The binder, a nanobody, covered a surface made mostly of strands on LptC, the periplasmic protein of the LPS export ABC transporter from Chryseosolibacter. Hydrophobic and charged side chains lay close together there, and the nanobody met them with its framework as well as its CDRs. All structures and outcomes here were computed, and none was tested experimentally.

Target sequence: MCCWKNNRCSIFLSLLMLAALLTGCESGREGSAFYPVDSLVSAQIRTLAAVKAVLHKEATLGGQTDKSVYTPKDTTAWTDELDVFRQLHEINKPVNRDIYIVDDGLYDPSSNLTVKAFTATEPLPVMSMRIYYDNSIKKPRKIEAVYAEANSLYQSSKTLLMEFQQINNKTVLTSYTIEGGQKMIMRDSVTFSVRGKIQID

Starting nanobody: QVQLVESGGGLVQSGDSLRLSCTASGRIFSDSYVGWYRQAPGKRRELVADININGNTLYADSVKGRFTISRDNTKDTVYLQMNSLKPEDTAVYYCNAEHLAEPYNYWGKGTQVTVSS

This is the structural model for those sequences.
């Protein structure tokens, strides 16, 4: 499928009916660079709040570990827990879309899942993203990404992992992991880890 | 600065095997996603196979069952074993590493693989 941008589907020019095909027809480029991360995260927030899911959270910073088990009270509380994953929306910015190598239909022998992968060819905050799915990418089983950030005061890189299960015909986030390191100017590196296991009764 | 060097390319016949190697100038592969990409004339670069820090692998469907990626951390080297080569596998093959402690990808210069019919 190739998309056209011109006015063939425009109401203004009613005589034009030909769909524009602008997608890459080249080998190894089958899908859009776009993946609706914000919609996915928002759907998870609503679902987890509605079912009153229990969060088992373990956070480690510089060797100090805190554990908690609680039920985030509402969508605002779940947003606070999951908003970090919205950083992956950076792959959708128009200025970035042509910088990614996008491969769909990859095969994971260990799980037999299909994978769509985004890999940056130039320095970008989302260095890579892998979306594991069975029959539909709209129902992911796992999302794995590497996110990096740097400015004059610090640099940081982290691996973001979300794992999903199908529960009552809904894709539901059941665990996540954020792991990485942070280097502040004139200070030693500090490692961090956040692990969430989400219990639904 | 980390440098990646590919080797093992060449001209072979259809049905032959080749093994590509990618060696890093430092001990980075144990903490990296490492991938093999290829680019045929007139085509965009595409992922062929990669291996993450836990040893989990991905493959393009076009090479499934024919190619195997592996890592030897004692030699700071990642391999691509390419069996049952086809003319369609003709490309420049590039090594890529995404090191989890550093914010950027590293790319090799590539090695040519040519498969004659």
């Amino acid at each position: 499928m190739c998309c056209w941008k011109n006015n063939r589907c425009s109401i203004f020019l009613s005589l034009l009916m030909l769909a524009a095909l602008l997608t890459g027809c080249e080998s190894g480029r089958e899908g859009s660079a776009f993946y609706p991360v914000d919609s996915l995260v928002s759907a998870q927030i609503r679902t987890l709040a509605a079912v009153k899911a229990v969060l088992h959270k373990e956070a480690t910073l510089g060797g100090q570990t805190d554990k908690s088990v609680y039920t985030p009270k509402d969508t605002t509380a779940w947003t606070d827990e999951l908003d970090v994953f919205r950083q992956l929306h950076e792959i959708n910015k128009p200025v970035n879309r042509d910088i990614y190598i996008v491969d769909d239909g990859l095969y994971d022998p260990s799980s037999n899942l299909t994978v769509k992968a985004f890999t940056a060819t130039e320095p970008l905050p989302v260095m890579s993203m892998r979306i594991y799915y069975d029959n539909s990418i709209k129902k992911p089983r796992k999302i794995e990404a590497v996110y990096a950030e740097a400015n004059s005061l610090y640099q940081s890189s982290k691996t973001l992992l979300m794992e999903f299960q199908q529960i009552n015909n809904k894709t539901v986030l059941t665990s996540y992991t954020i792991e990485g390191g942070q280097k502040m100017i004139m200070r030693d590196s500090v490692t961090f880890s956040v692990r969430g296991k989400i219990q639904i009764d | 600065q980390v440098q990646l060097v590919e080797s093992g390319g060449g001209l072979v016949q259809s049905g032959d095997s080749l093994r590509l190697s990618c060696t890093a100038s430092g001990r980075i592969f144990s903490d990296s996603y490492v991938g093999w990409y290829r680019q045929a004339p007139g085509k965009r670069r595409e992922l062929v196979a990669d291996i993450n820090i836990n040893g989990n692998t991905l493959y393009a469907d076009s090479v499934k069952g024919r190619f195997t990626i592996s890592r030897d951390n004692t030699k700071d080297t990642v391999y691509l074993q390419m069996n049952s080569l086809k003319p369609e596998d003709t490309a420049v093959y590039y090594c890529n590493a995404e090191h989890l402690a550093e914010p950027y990808n590293y790319w090799g210069k590539g090695t040519q693989v040519t498969v004659s019919s």

Numbering is sequential along each chain, not by an antibody scheme. Edits always refer to the binder, and the starting design was the first lead.

The first variant was A101M in CDR3, where alanine only grazed the target's S157. The calculation showed no clear preference, so the lead stayed. Methionine reached the target's G180, G181 and T191, but the extra contact brought no evident benefit.

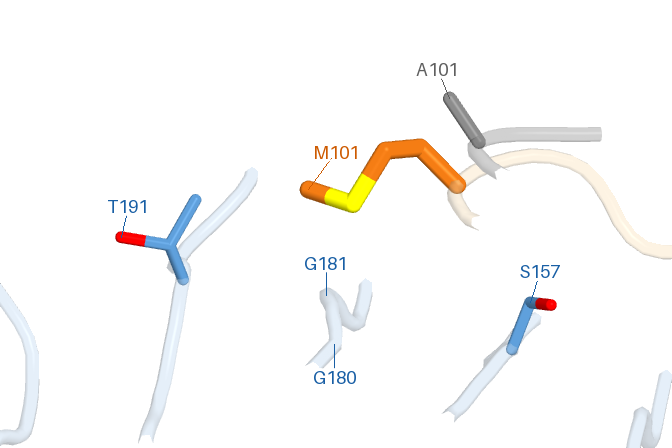
A101M near the target's S157, G180, G181 and T191, with the old side chain gray, the new one orange and target residues blue. Each close-up shows one of several predicted models, with close polar atoms joined by dashes; some don't hold up in repeat predictions, and the text doesn't count them.

Next came N52D with Y59F, both in CDR2. N52 lightly touched the target's E144, while Y59 made a backbone-to-backbone hydrogen bond with the target's Y107 and rested on its P109. The predicted effect was negative. Phenylalanine kept both contacts, whereas aspartate put a negative charge beside E144. Repulsion is plausible, though neither edit was tried alone.

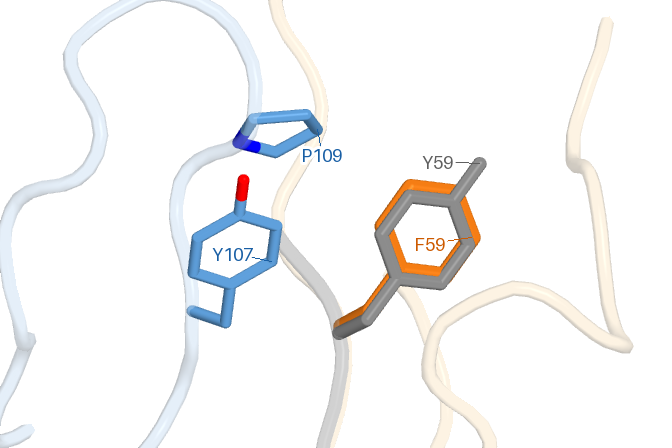
Y59F with the target's Y107 and P109.

Y104F removed the hydroxyl from a CDR3 tyrosine that brushed the target's M127. It was disfavored by the calculation. Phenylalanine made only faint contact with the target's M127 and Q155, which does not explain the loss.

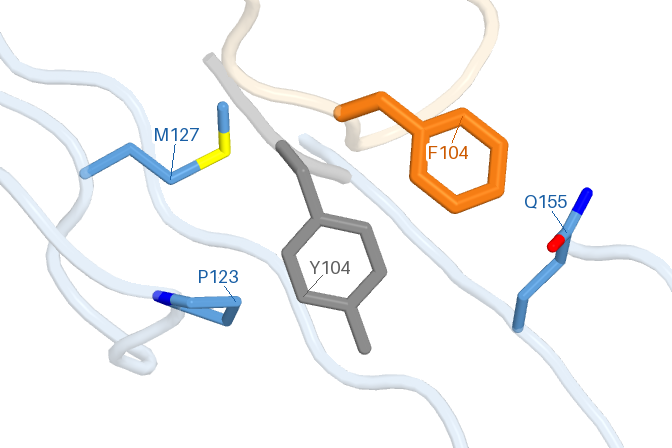
Y104F with the target's P123, M127 and Q155.

N96S shortened a CDR3 residue that just reached the target's T119. The prediction was essentially unchanged, and the edit was not kept. Serine had no lasting target contact, suggesting that the original one mattered little.

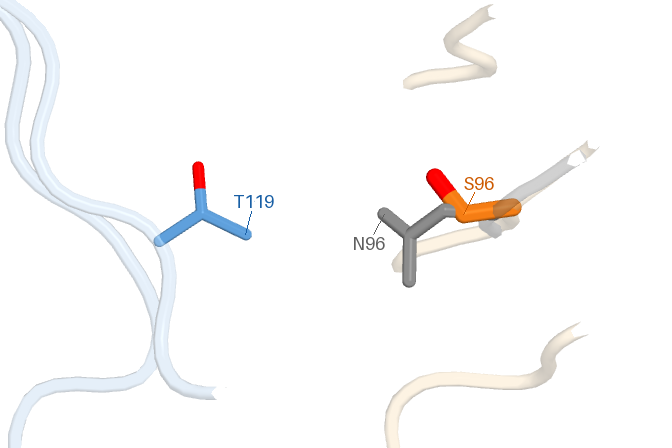
N96S with the target's T119.

L58Q replaced a CDR2 leucine nestled against the target's D108, V115 and Y132. The predicted effect was strongly negative. The complex could not be modelled with confidence, so there were no reliable new contacts. A polar amide probably suits the valine and the aromatic ring poorly.

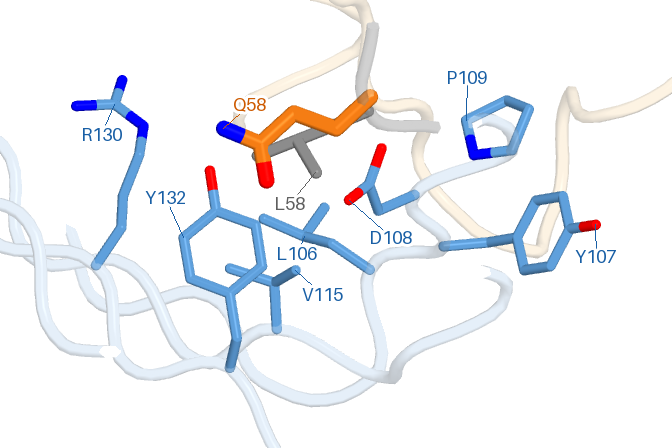
L58Q with target residues including D108, V115 and Y132.

L58F put an aromatic ring in place of the same leucine. The calculation disfavored it heavily, and again no dependable binding arrangement emerged. Together, the two variants suggest that this spot needs leucine's size and shape as well as its hydrophobicity.

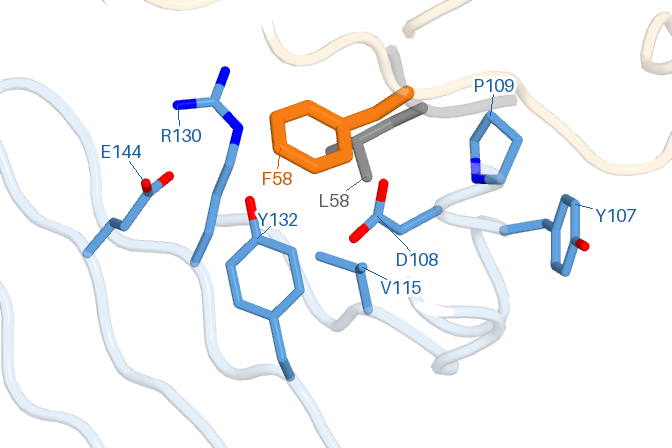
L58F with target residues including D108, V115 and Y132.

P103A changed a CDR3 proline that lay against the target's A148. This variant was favored by the calculation and became the current lead. Alanine kept the same contact, so packing offers no explanation. Removing proline's backbone constraint may have let the loop settle better.

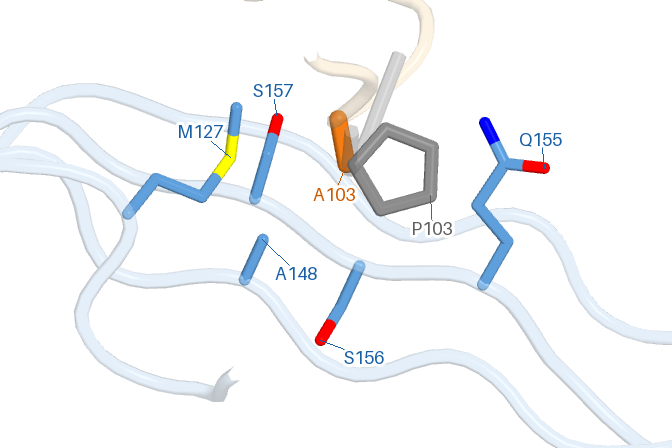
P103A with the target's A148 and surrounding residues, including M127 and S157.

E98R reversed the charge of a CDR3 residue that leaned on the target's M127 and hydrogen-bonded to its S128. The predicted effect was about neutral, and the lead stayed. Arginine packed against the target's T119 and M127, and the binder's W107 gained contact with the target's T121. However, the S128 bond disappeared and the positive charge sat near the target's R130, perhaps cancelling those gains.

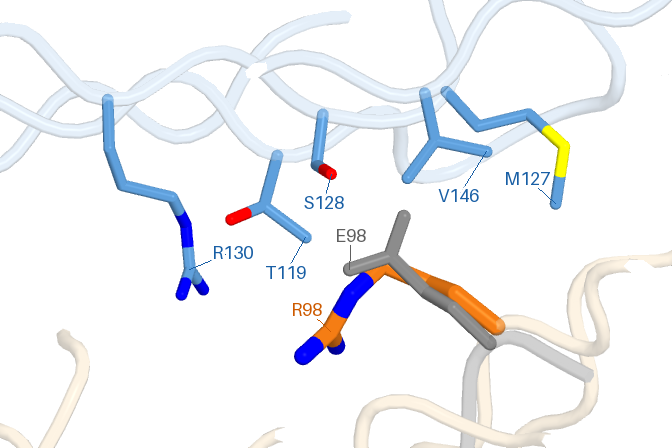
E98R with the target's T119, M127, S128 and R130.

E98R was then paired with A101S. The glutamate had the same contacts as before, and the alanine skimmed the target's Q155 and S157. Again the calculation was indifferent, and neither edit was kept. Serine touched what alanine had, while arginine lay on the target's T119, still close to R130 and without the S128 bond.

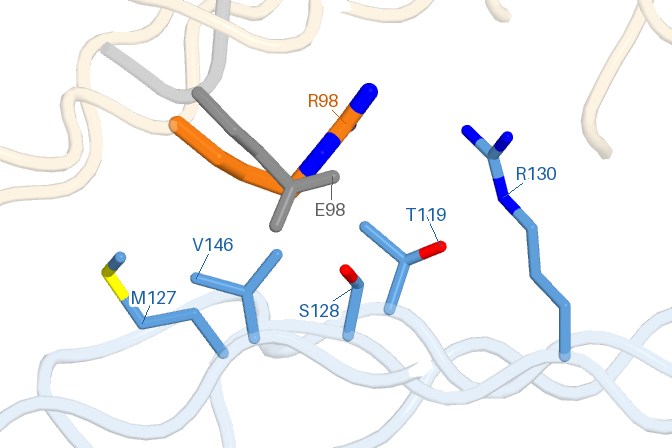
E98R, in the variant with A101S, beside the target's T119, M127, S128 and R130.

Another variant combined N52T in CDR2 with N105L in CDR3. N52 was at the edge of the target's E144, and N105 hydrogen-bonded to the backbone of the target's A120. The calculation disfavored the pair. Threonine grazed the target's R130 instead, and leucine traded the hydrogen bond for packing on the target's A120, E122 and M127. Either change could have been responsible.

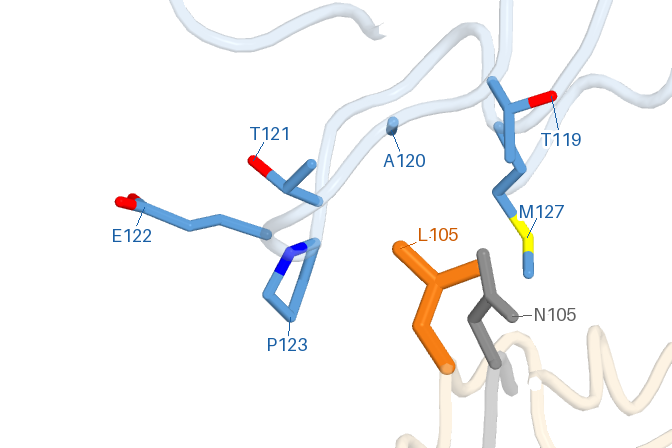
N105L with target residues including A120, E122 and M127.

Y59E replaced the tyrosine that paired with the backbone of the target's Y107 and covered its P109. The predicted effect was negative. Glutamate preserved the backbone bond and lay against Y107, but left P109. Rings stack well on proline, so losing that contact may have been the cost.

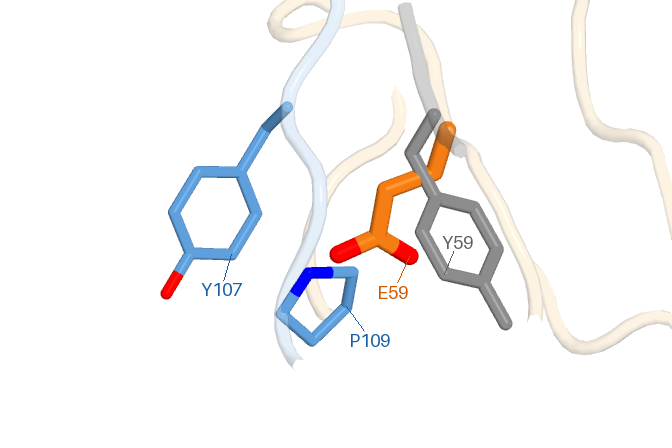
Y59E with the target's Y107 and P109.

E102D and N105L were tried together in CDR3. E102 had only a glancing contact with the target's Q155, and N105 held its bond to the target's A120 backbone. The predicted effect was positive, and both edits entered the current lead. Aspartate remained barely in reach of Q155, while leucine packed on the target's A120 and T121. The binder's W107 also met T121, and its Y33 and L100 reached the target's T159, although L100 left V146. Broader packing may have helped, but neither edit can be credited alone. The earlier loss with N105L evidently depended on the accompanying changes.

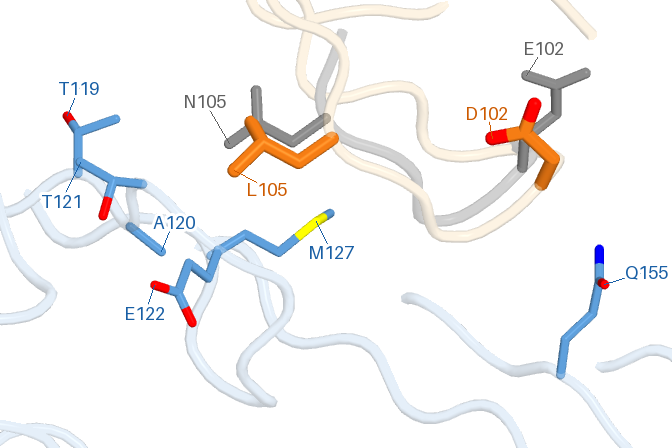
N105L and E102D with target residues including A120, T121 and Q155.

D50L replaced the CDR2 aspartate that formed a salt bridge with the target's R130. It was disfavored by the calculation. Leucine still lay against R130 but could not balance its charge, and the binder's E98 took up a salt bridge there instead. The binder also lost a salt bridge from R44 to the target's D103 and a hydrogen bond from N52 to its E144. The substitute pairing apparently did not make up for these losses.

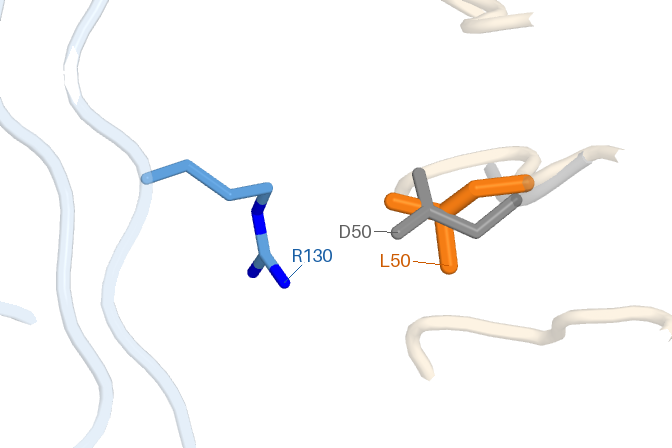
D50L with the target's R130.

D102T and Y104W changed two CDR3 residues with only light contacts, the first to the target's Q155 and the second to its P123 and M127. The predicted effect was sharply negative. Threonine still grazed Q155 and tryptophan only M127, while the binder's N52 lost its bond to the target's E144 and Y33 left its T159. These shifts hardly explain so large a drop. An altered loop shape is possible, with either edit as the cause.

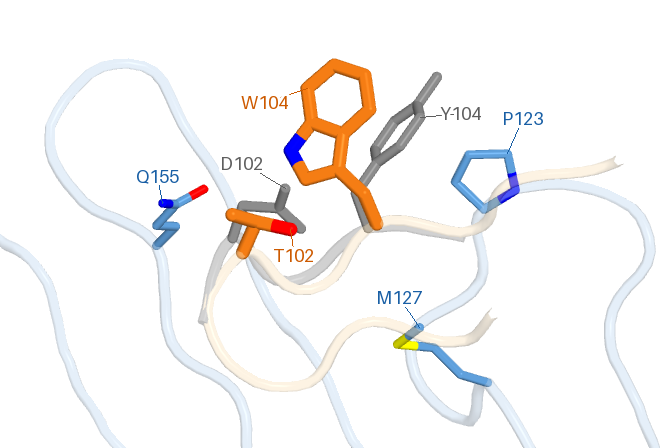
Y104W and D102T with the target's P123, M127 and Q155.

E98R was tried on the current lead, where glutamate still touched the target's M127 and bonded to its S128. The calculation favored it, and it was kept. Arginine packed on the target's T119 and M127, this time retaining the S128 bond without crowding R130. The binder's Y33 and L100 left the target's T159, with Y33 gaining S128 and L100 gaining V146 and S157. The intervening edits at 102 and 105 may have allowed arginine a better position.

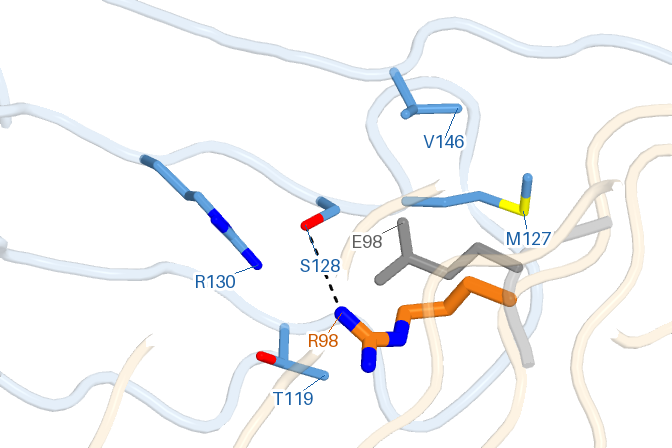
E98R, in the design carrying D102 and L105, beside the target's T119, M127, S128 and R130.

That variant was the best overall, carrying E98R, E102D, P103A and N105L, all in CDR3. The calculation strongly favored it over the start and modelled its interface confidently.

Final nanobody: QVQLVESGGGLVQSGDSLRLSCTASGRIFSDSYVGWYRQAPGKRRELVADININGNTLYADSVKGRFTISRDNTKDTVYLQMNSLKPEDTAVYYCNARHLADAYLYWGKGTQVTVSS

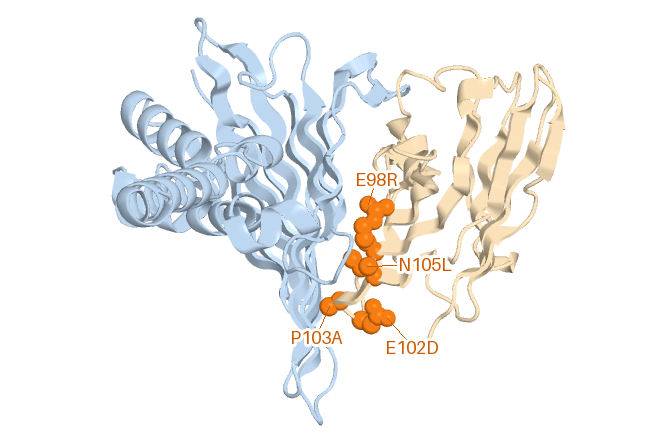
The whole final complex, with the target pale blue, the binder pale orange and side chains that differ from the start as orange spheres.

For this target, the predictions favor a CDR2 with leucine at 58 against the target's V115 and Y132, an acid at 50 facing its R130, and tyrosine at 59 over its P109. Asparagine at 52 and tyrosine at 33 supply hydrogen bonds to the target's E144. The framework's Y37, R45, L47 and W107 cover the area around the target's I101 and L106, though they were never varied.

In CDR3, the predictions favor alanine over proline at 103, tyrosine at 104, and leucine at 105 along the target's A120 to P123 when paired with aspartate at 102. Arginine suits 98 where it can bond to the target's S128 and avoid its R130. Positions 96 and 101 appear tolerant. The changes to avoid are glutamine or phenylalanine at 58, loss of the charge at 50, glutamate at 59, phenylalanine at 104, the D102T and Y104W pair and, less certainly, an acid beside the target's E144.